The target is a Roadblock/LAMTOR2 domain-containing protein from Deinococcales.

Target sequence: MDVRDILKDVAQIKGITAAAVVSLEGFVIESTSNGDAAVDLDFLGGVASSSATSAQSLIDAFGKGKMNHMMIEFDEGPVLMSTLGDFMLLTTLESAQDLGRVRFQLKKFLPQLSSALQA

Starting nanobody, numbered sequentially along the chain: QVQLVESGGGLVQAGGSLRLSCAASGFISDRTILHWYRQAPGKEREWVAAIYLSSGSAHYADSVKGRFTISRDNAKNTVYLQMNSLKPEDTAVYYCNVLEILEGGKVESYWGQGTQVTVSA

This is the structural model for those sequences.
Amino acid sequence: MDVRDILKDVAQIKGITAAAVVSLEGFVIESTSNGDAAVDLDFLGGVASSSATSAQSLIDAFGKGKMNHMMIEFDEGPVLMSTLGDFMLLTTLESAQDLGRVRFQLKKFLPQLSSALQA
Amino acid sequence: QVQLVESGGGLVQAGGSLRLSCAASGFISDRTILHWYRQAPGKEREWVAAIYLSSGSAHYADSVKGRFTISRDNAKNTVYLQMNSLKPEDTAVYYCNVLEILEGGKVESYWGQGTQVTVSA
């Protein structure tokens, strides 16, 4: 199962509008969207990468290790960033109310994505 | 197999400039990200800059923004790192890395052997 197929399954999680695997620099490796999502994932990937770098600097100042997840909540729903080794999974959600369920459901996909990126 | 050869390293005084090259042999698709990394003695390898070969979109680590510029010559399969206003803390072995994005999102990574940059105070 390749990254594209796994991302399609991720995008079928209720509440997710788009999903992308991005490099730490923000370049999109693969992406998918569900329904009416009109998000420019290339632009969002670049912004997310810059945000993750800033968050990692803060974490480093506290000596807390590596970022695992970062969520930024916007008026139109959150963006969730999850670390995948040298990559990130970027997901956009319809509502912050979906965050807990989505994070729980994503747990099984993160190892699958890591493996498929290397395969 | 893609082989990568870095060149252009050397000894330079603080405030000086160097231009590194990363030449690739073999086929490289447009769906390729080329990175520069560096590793100082006793430190972990750190990312410096990256460029997406199809678009020319480039990104930089905060420590080098405004001083370093990454550029490409796709006709020659070569990427350059122009390093200006060099500081002693820029002293490191500089490596290029190619990340090829294949069908279905599989990635393949290739590393060069590195080129030494030494910046004297």

All structures and outcomes here are computed predictions, and none has been tested in the laboratory.

## Step 1: S57T

The starting nanobody is the first template, the best design so far, on which edits are made. Its S57, in CDR2, grazes the target's F27. With threonine there, the design ranks about the same, and the template stays. T57 packs against F27, but the closer contact brings no evident gain.

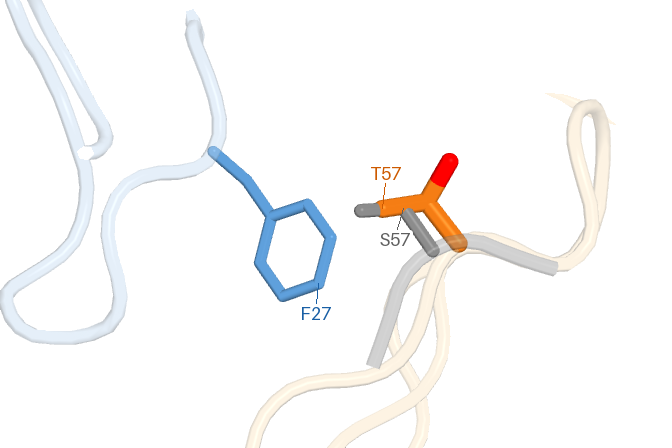
S57T beside the target's F27, with the old side chain gray, the new one orange and target residues blue. Here and below, any dashes link polar atoms that lie close in one sampled model; the text goes by what most predictions agree on, which may be fewer bonds.

## Step 2: Y52R

Y52, also in CDR2, rests against the target's F27. Arginine ranks far better and enters the template.

R52 keeps the F27 contact, hydrogen-bonds to the backbone of target V28 and forms a salt bridge with target D42. Elsewhere, binder H59 and G105 gain contacts while H35, A50 and L99 lose some. Arginine probably suits this site because its long stem can lie against the ring while its charged tip reaches polar partners.

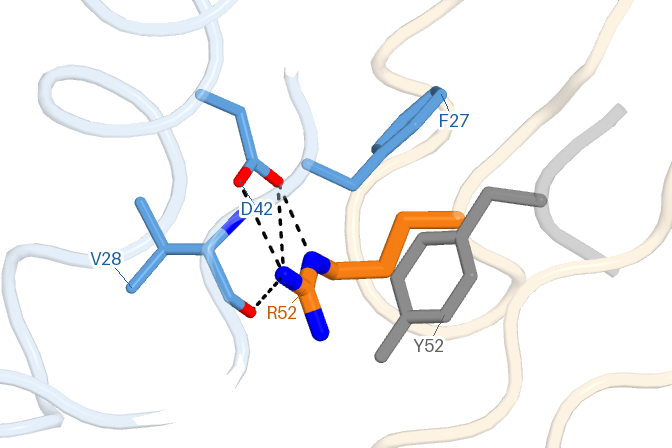
Y52R with target F27, V28 and D42.

## Step 3: R52K/L99A

R52 holds the target's F27, V28 and D42, while L99 in CDR3 only brushes target I29. The pair ranks far worse and yields no reliable pose. Lysine keeps the charge but lacks arginine's broad hydrogen-bonding tip, and alanine removes hydrophobic bulk. Either could be responsible.

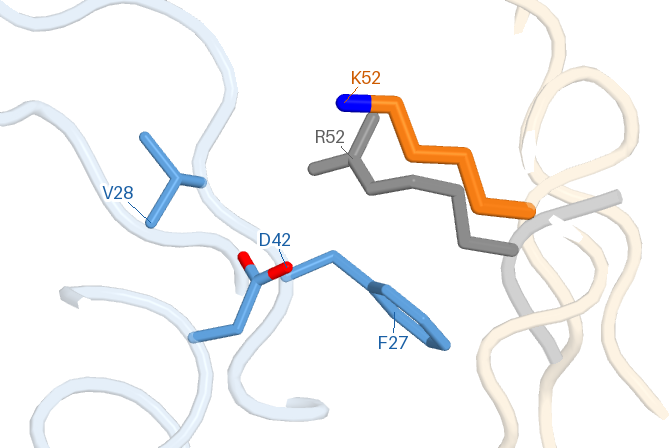
R52K with target F27, V28 and D42.

## Step 4: R52Q/I101T

Glutamine replaces R52, the partner of target F27, V28 and D42, and threonine replaces CDR3's I101, which lies against target I29. Again the result ranks far worse, and the model cannot place the binder with confidence. Glutamine cannot form a salt bridge and threonine offers less nonpolar surface, so both edits are plausible causes.

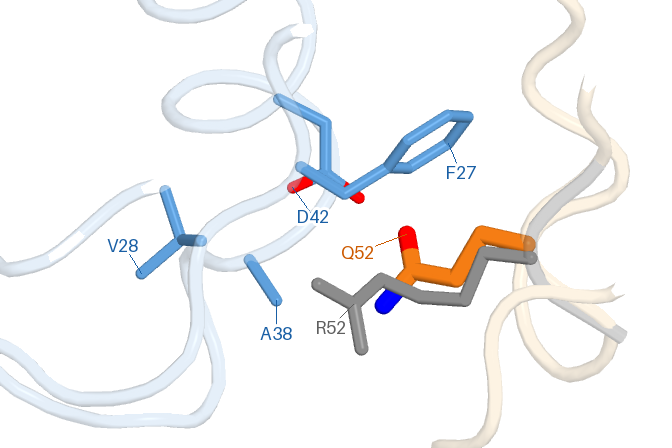
R52Q laid onto the template's pose, with target F27, V28, A38 and D42.

## Step 5: R52D

This edit alone reverses the charge at the position that pairs with target D42 and contacts F27 and V28. It ranks far worse. D52 still touches F27, but its links to V28 and D42 are gone, and binder R31 loses a salt bridge with target E30. Aspartate is probably too short, and its charge should repel D42.

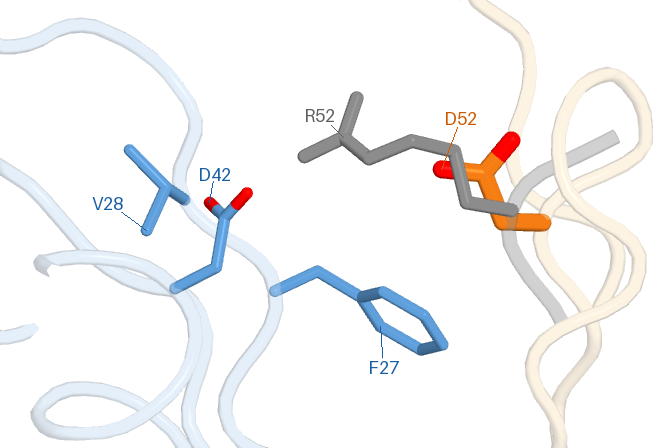
R52D with target F27, V28 and D42.

## Step 6: S57R/V107Q

S57 lightly touches the target's F27 and D42. V107, in CDR3, nestles against target F87 and L117 and shares a backbone hydrogen bond with L117. The variant ranks far worse, with no dependable pose. A polar glutamine may fit that hydrophobic patch poorly, or a second arginine may crowd R52.

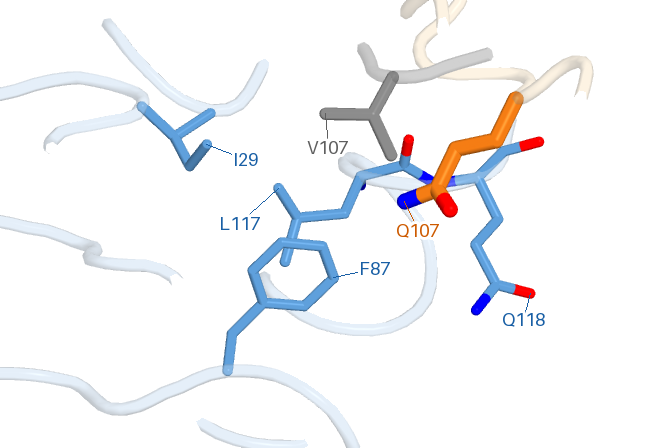
V107Q laid onto the template's pose, with target I29, F87, L117 and Q118.

## Step 7: S57M/G104H

S57 is in slight contact with target F27 and D42, and G104 in CDR3 bonds backbone to backbone with target V3 and R4. Together the edits rank worse, leaving the template unchanged.

M57 packs against target D42 and F43, and H104 hydrogen-bonds to target D2. However, the backbone bond to R4 disappears, as does the one from binder G105 to target E30. A side chain at 104 may distort the loop, though M57 could share the blame.

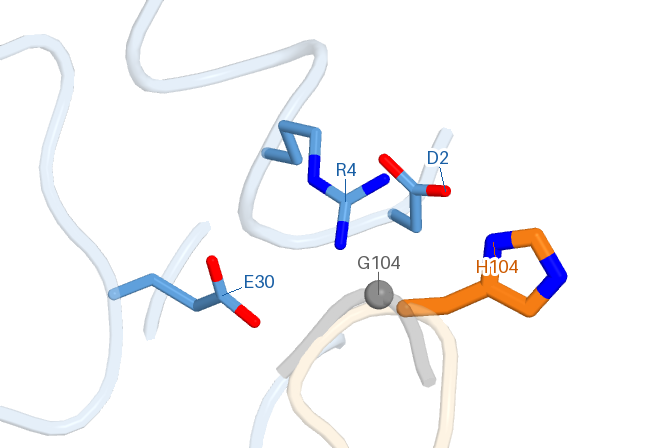
G104H with target D2, R4 and E30.

## Step 8: T32I/S57T

T32, in CDR1, has no lasting contact with the target, and S57 still just grazes target F27 and D42. This combination ranks better, and both edits are carried forward.

T57 hydrogen-bonds to target D40 and packs against D42, while I32 makes no stable contact. S57T made no difference in step 1, so its value may depend on R52 being present. An indirect effect of I32 on the loop is also possible.

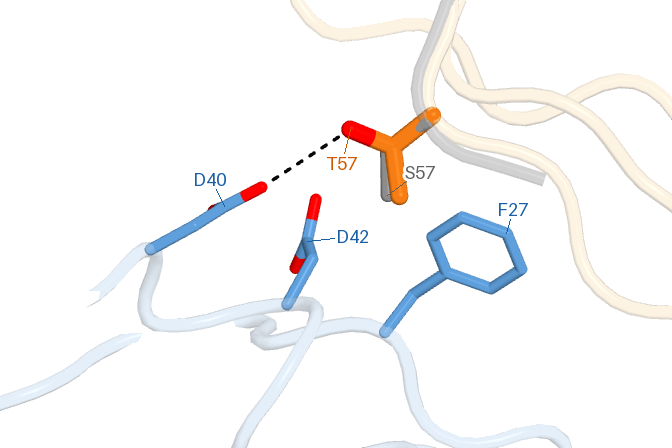
S57T with target F27, D40 and D42.

## Step 9: R52Y

The original tyrosine replaces R52, which touches target F27, V28 and D42. The reversion ranks far worse. Y52 keeps only the F27 contact, and binder T57 loses hold of target D40 and D42. This confirms arginine's importance in the predictions and suggests that it also helps position T57.

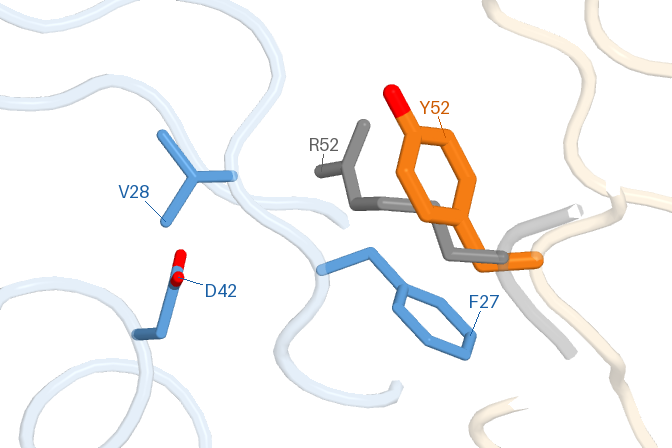
R52Y with target F27, V28 and D42.

## Step 10: V107G

V107 packs against target F87 and L117 and bonds to the L117 backbone. Removing its side chain gives a design that ranks far worse and has no convincing pose. Glycine could in principle keep the backbone bond, so valine's hydrophobic packing, or its stiffening of the loop, is probably what matters.

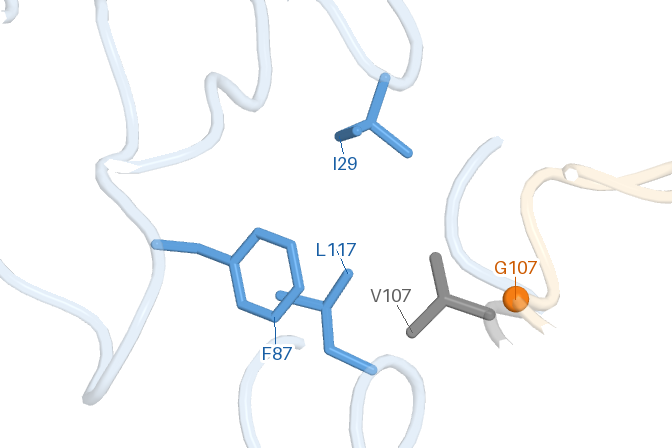
V107G with target I29, F87 and L117.

## Step 11: T57N/G105W

T57 engages target D40 and D42, and the backbone of G105 in CDR3 hydrogen-bonds to target E30. The new design ranks far worse, and its placement is uncertain. Tryptophan may be too large for the space beside E30, but asparagine may also disturb the contacts at 57.

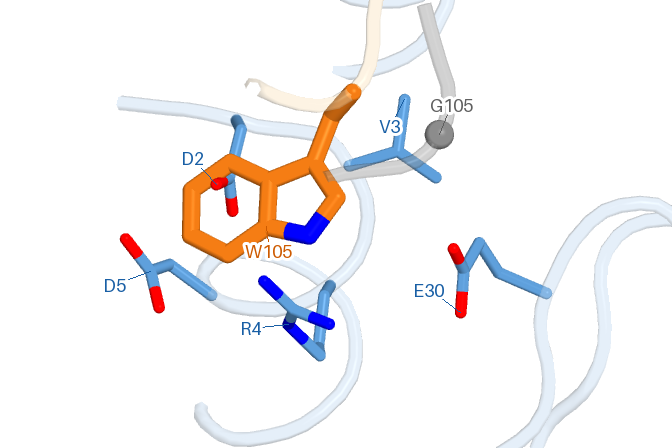
G105W laid onto the template's pose, with target D2, V3, R4, D5 and E30.

## Step 12: K106R/S109R

In CDR3, K106 lies against target Q118 and A119 and hydrogen-bonds to the A119 backbone, while S109 has no consistent partner. The double arginine variant ranks better and becomes the template.

R106 keeps the packing without the hydrogen bond, and R109 just reaches target E25 and F87. These contacts hardly explain the gain. Added positive charge near an acidic surface may help, but neither edit is tested alone.

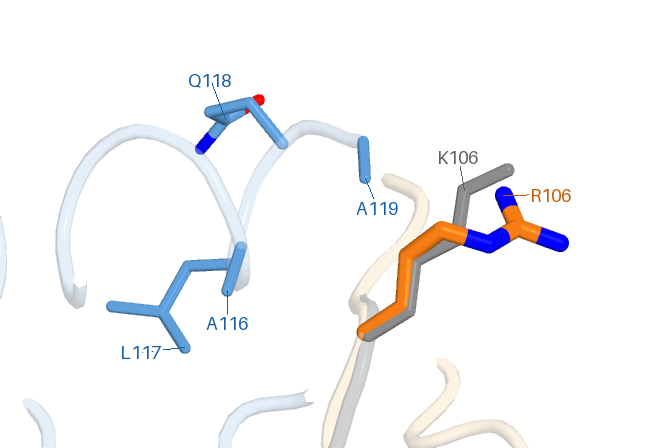
K106R with target A116, L117, Q118 and A119.

## Step 13: E103R/G105S

CDR3's E103 forms a salt bridge with target R4, and G105 bonds through its backbone to target E30. The ranking is essentially unchanged, so neither edit is kept.

R103 finds no steady partner, whereas S105 hydrogen-bonds to E30 and packs against it and target V3. Binder G104 loses its bond to R4, and binder R31 loses its salt bridge with E30 but also an unfavorable approach to R4. Gains and losses may cancel.

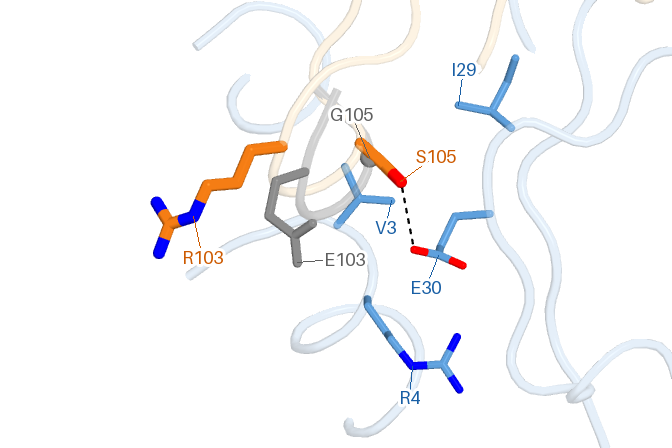
E103R/G105S with target V3, R4, I29 and E30.

## Step 14: L99I/G105T

In this template L99 packs against target F87, and G105 retains its bond to target E30. The two branched replacements rank worse.

T105 contacts target V3, I29 and E30, but I99 no longer holds F87. Binder V107 also loses its packing on target L117, and G104 its bond to target R4. The new contacts at 105 apparently do not repay these losses.

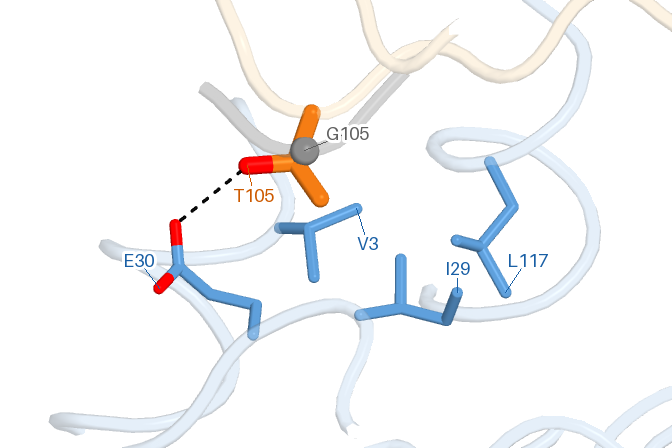
G105T with target V3, I29, E30 and L117.

## Step 15: R52N/R106K

R52 spans target F27, V28 and D42, and R106 rests on target Q118 and A119. This variant ranks worse than the template.

N52 touches F27 and hydrogen-bonds to D42, but lacks the salt bridge and the V28 bond. K106 keeps only A119. Given steps 5 and 9, losing R52 is the likelier cause, although the D42 hydrogen bond may soften the loss.

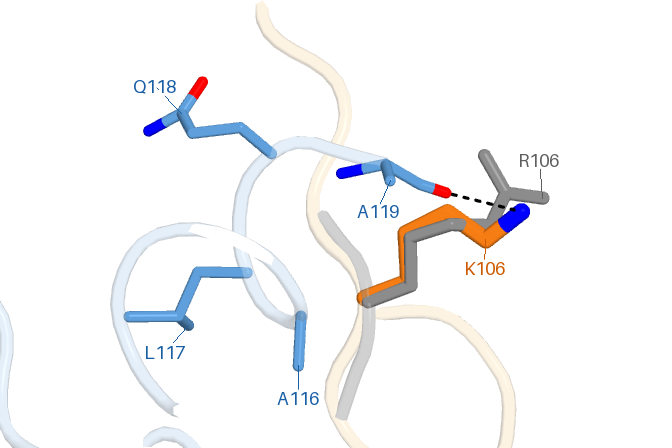
R106K with target A116, L117, Q118 and A119.

## Step 16: S55Y/G104D

S55, in CDR2, skims target D42, and G104 pairs with the backbone of target V3 and R4. The outcome is a design that ranks worse.

Y55 reaches target A38 and V39, and D104 sits against the like-charged target D2. As in step 7, the bond to R4 and the bond from binder G105 to target E30 vanish. The same losses with different side chains suggest that this turn needs glycine, though both tests include a second edit.

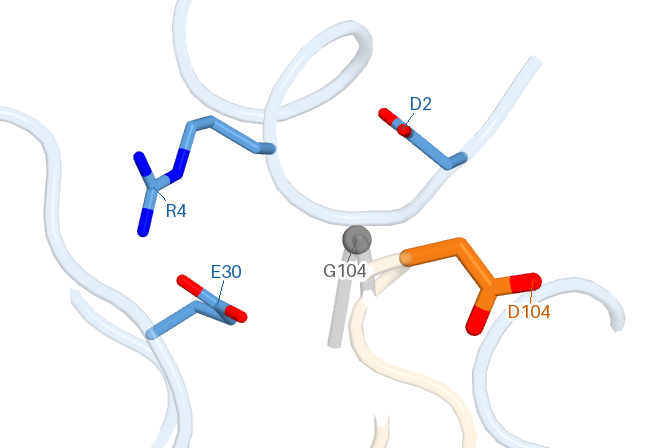
G104D with target D2, R4 and E30.

## Step 17: T57I/R106F

T57 hydrogen-bonds to target D40 and packs against D42, while R106 covers target Q118 and A119. With both made hydrophobic, the design ranks worse.

I57 packs against target V39 and D42 but has no hydroxyl for D40, and F106 touches only Q118. The lost hydrogen bond, charge or packing could each contribute.

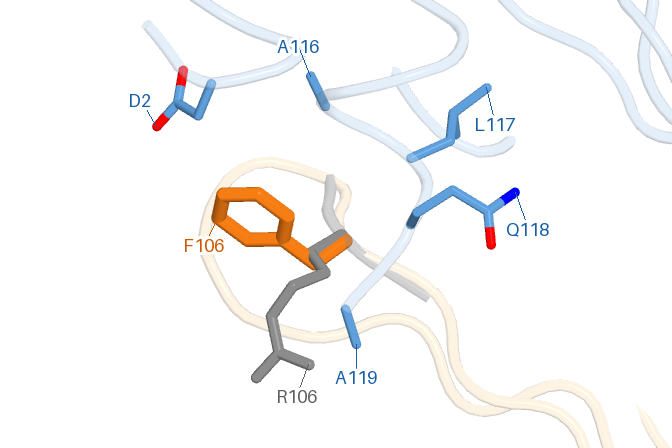
R106F with target D2, A116, L117, Q118 and A119.

## What the predictions favor

The best design is the template from step 12, carrying T32I/Y52R/S57T/K106R/S109R. It ranks far better than the start, and its interface is predicted with confidence.

Final sequence: QVQLVESGGGLVQAGGSLRLSCAASGFISDRIILHWYRQAPGKEREWVAAIRLSSGTAHYADSVKGRFTISRDNAKNTVYLQMNSLKPEDTAVYYCNVLEILEGGRVERYWGQGTQVTVSA

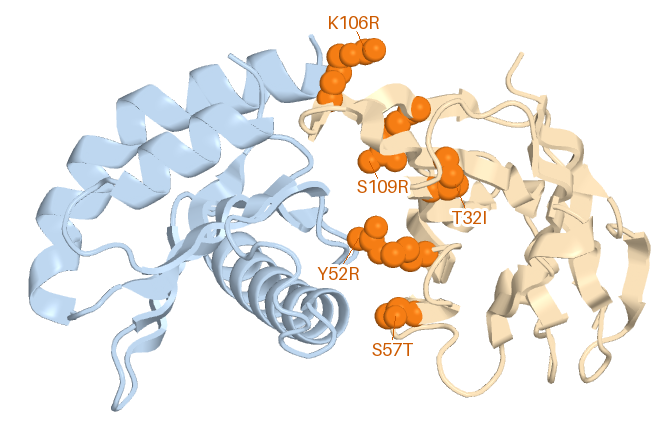
The final complex, with the target pale blue, the binder pale orange and side chains that differ from the start as orange spheres.

The predictions most clearly favor arginine at binder position 52, where it lies against target F27 and links V28 to D42. Binder I33, A50 and H59 also pack against F27, and framework H35, Y37 and W47 meet target E25, although none of these is edited. At 57, threonine appears to suit the acidic D40 and D42 once R52 is present.

In CDR3, the modelled interface relies on hydrophobic side chains, with V107 against target F87 and L117, L99 against F87 and I101 against I29. Only V107 is tested alone. Glycine appears preferred at 104, while 105 seems to accept glycine or serine. Arginines at 106 and 109 are favored as a pair, and the salt bridge from E103 to target R4 may be dispensable.

The predictions argue against replacing R52 or stripping the side chain from V107. Less directly, they discourage shrinking CDR3's hydrophobic residues or making them polar, adding bulk at 104 and 105, and giving up backbone hydrogen bonds for extra side-chain contacts.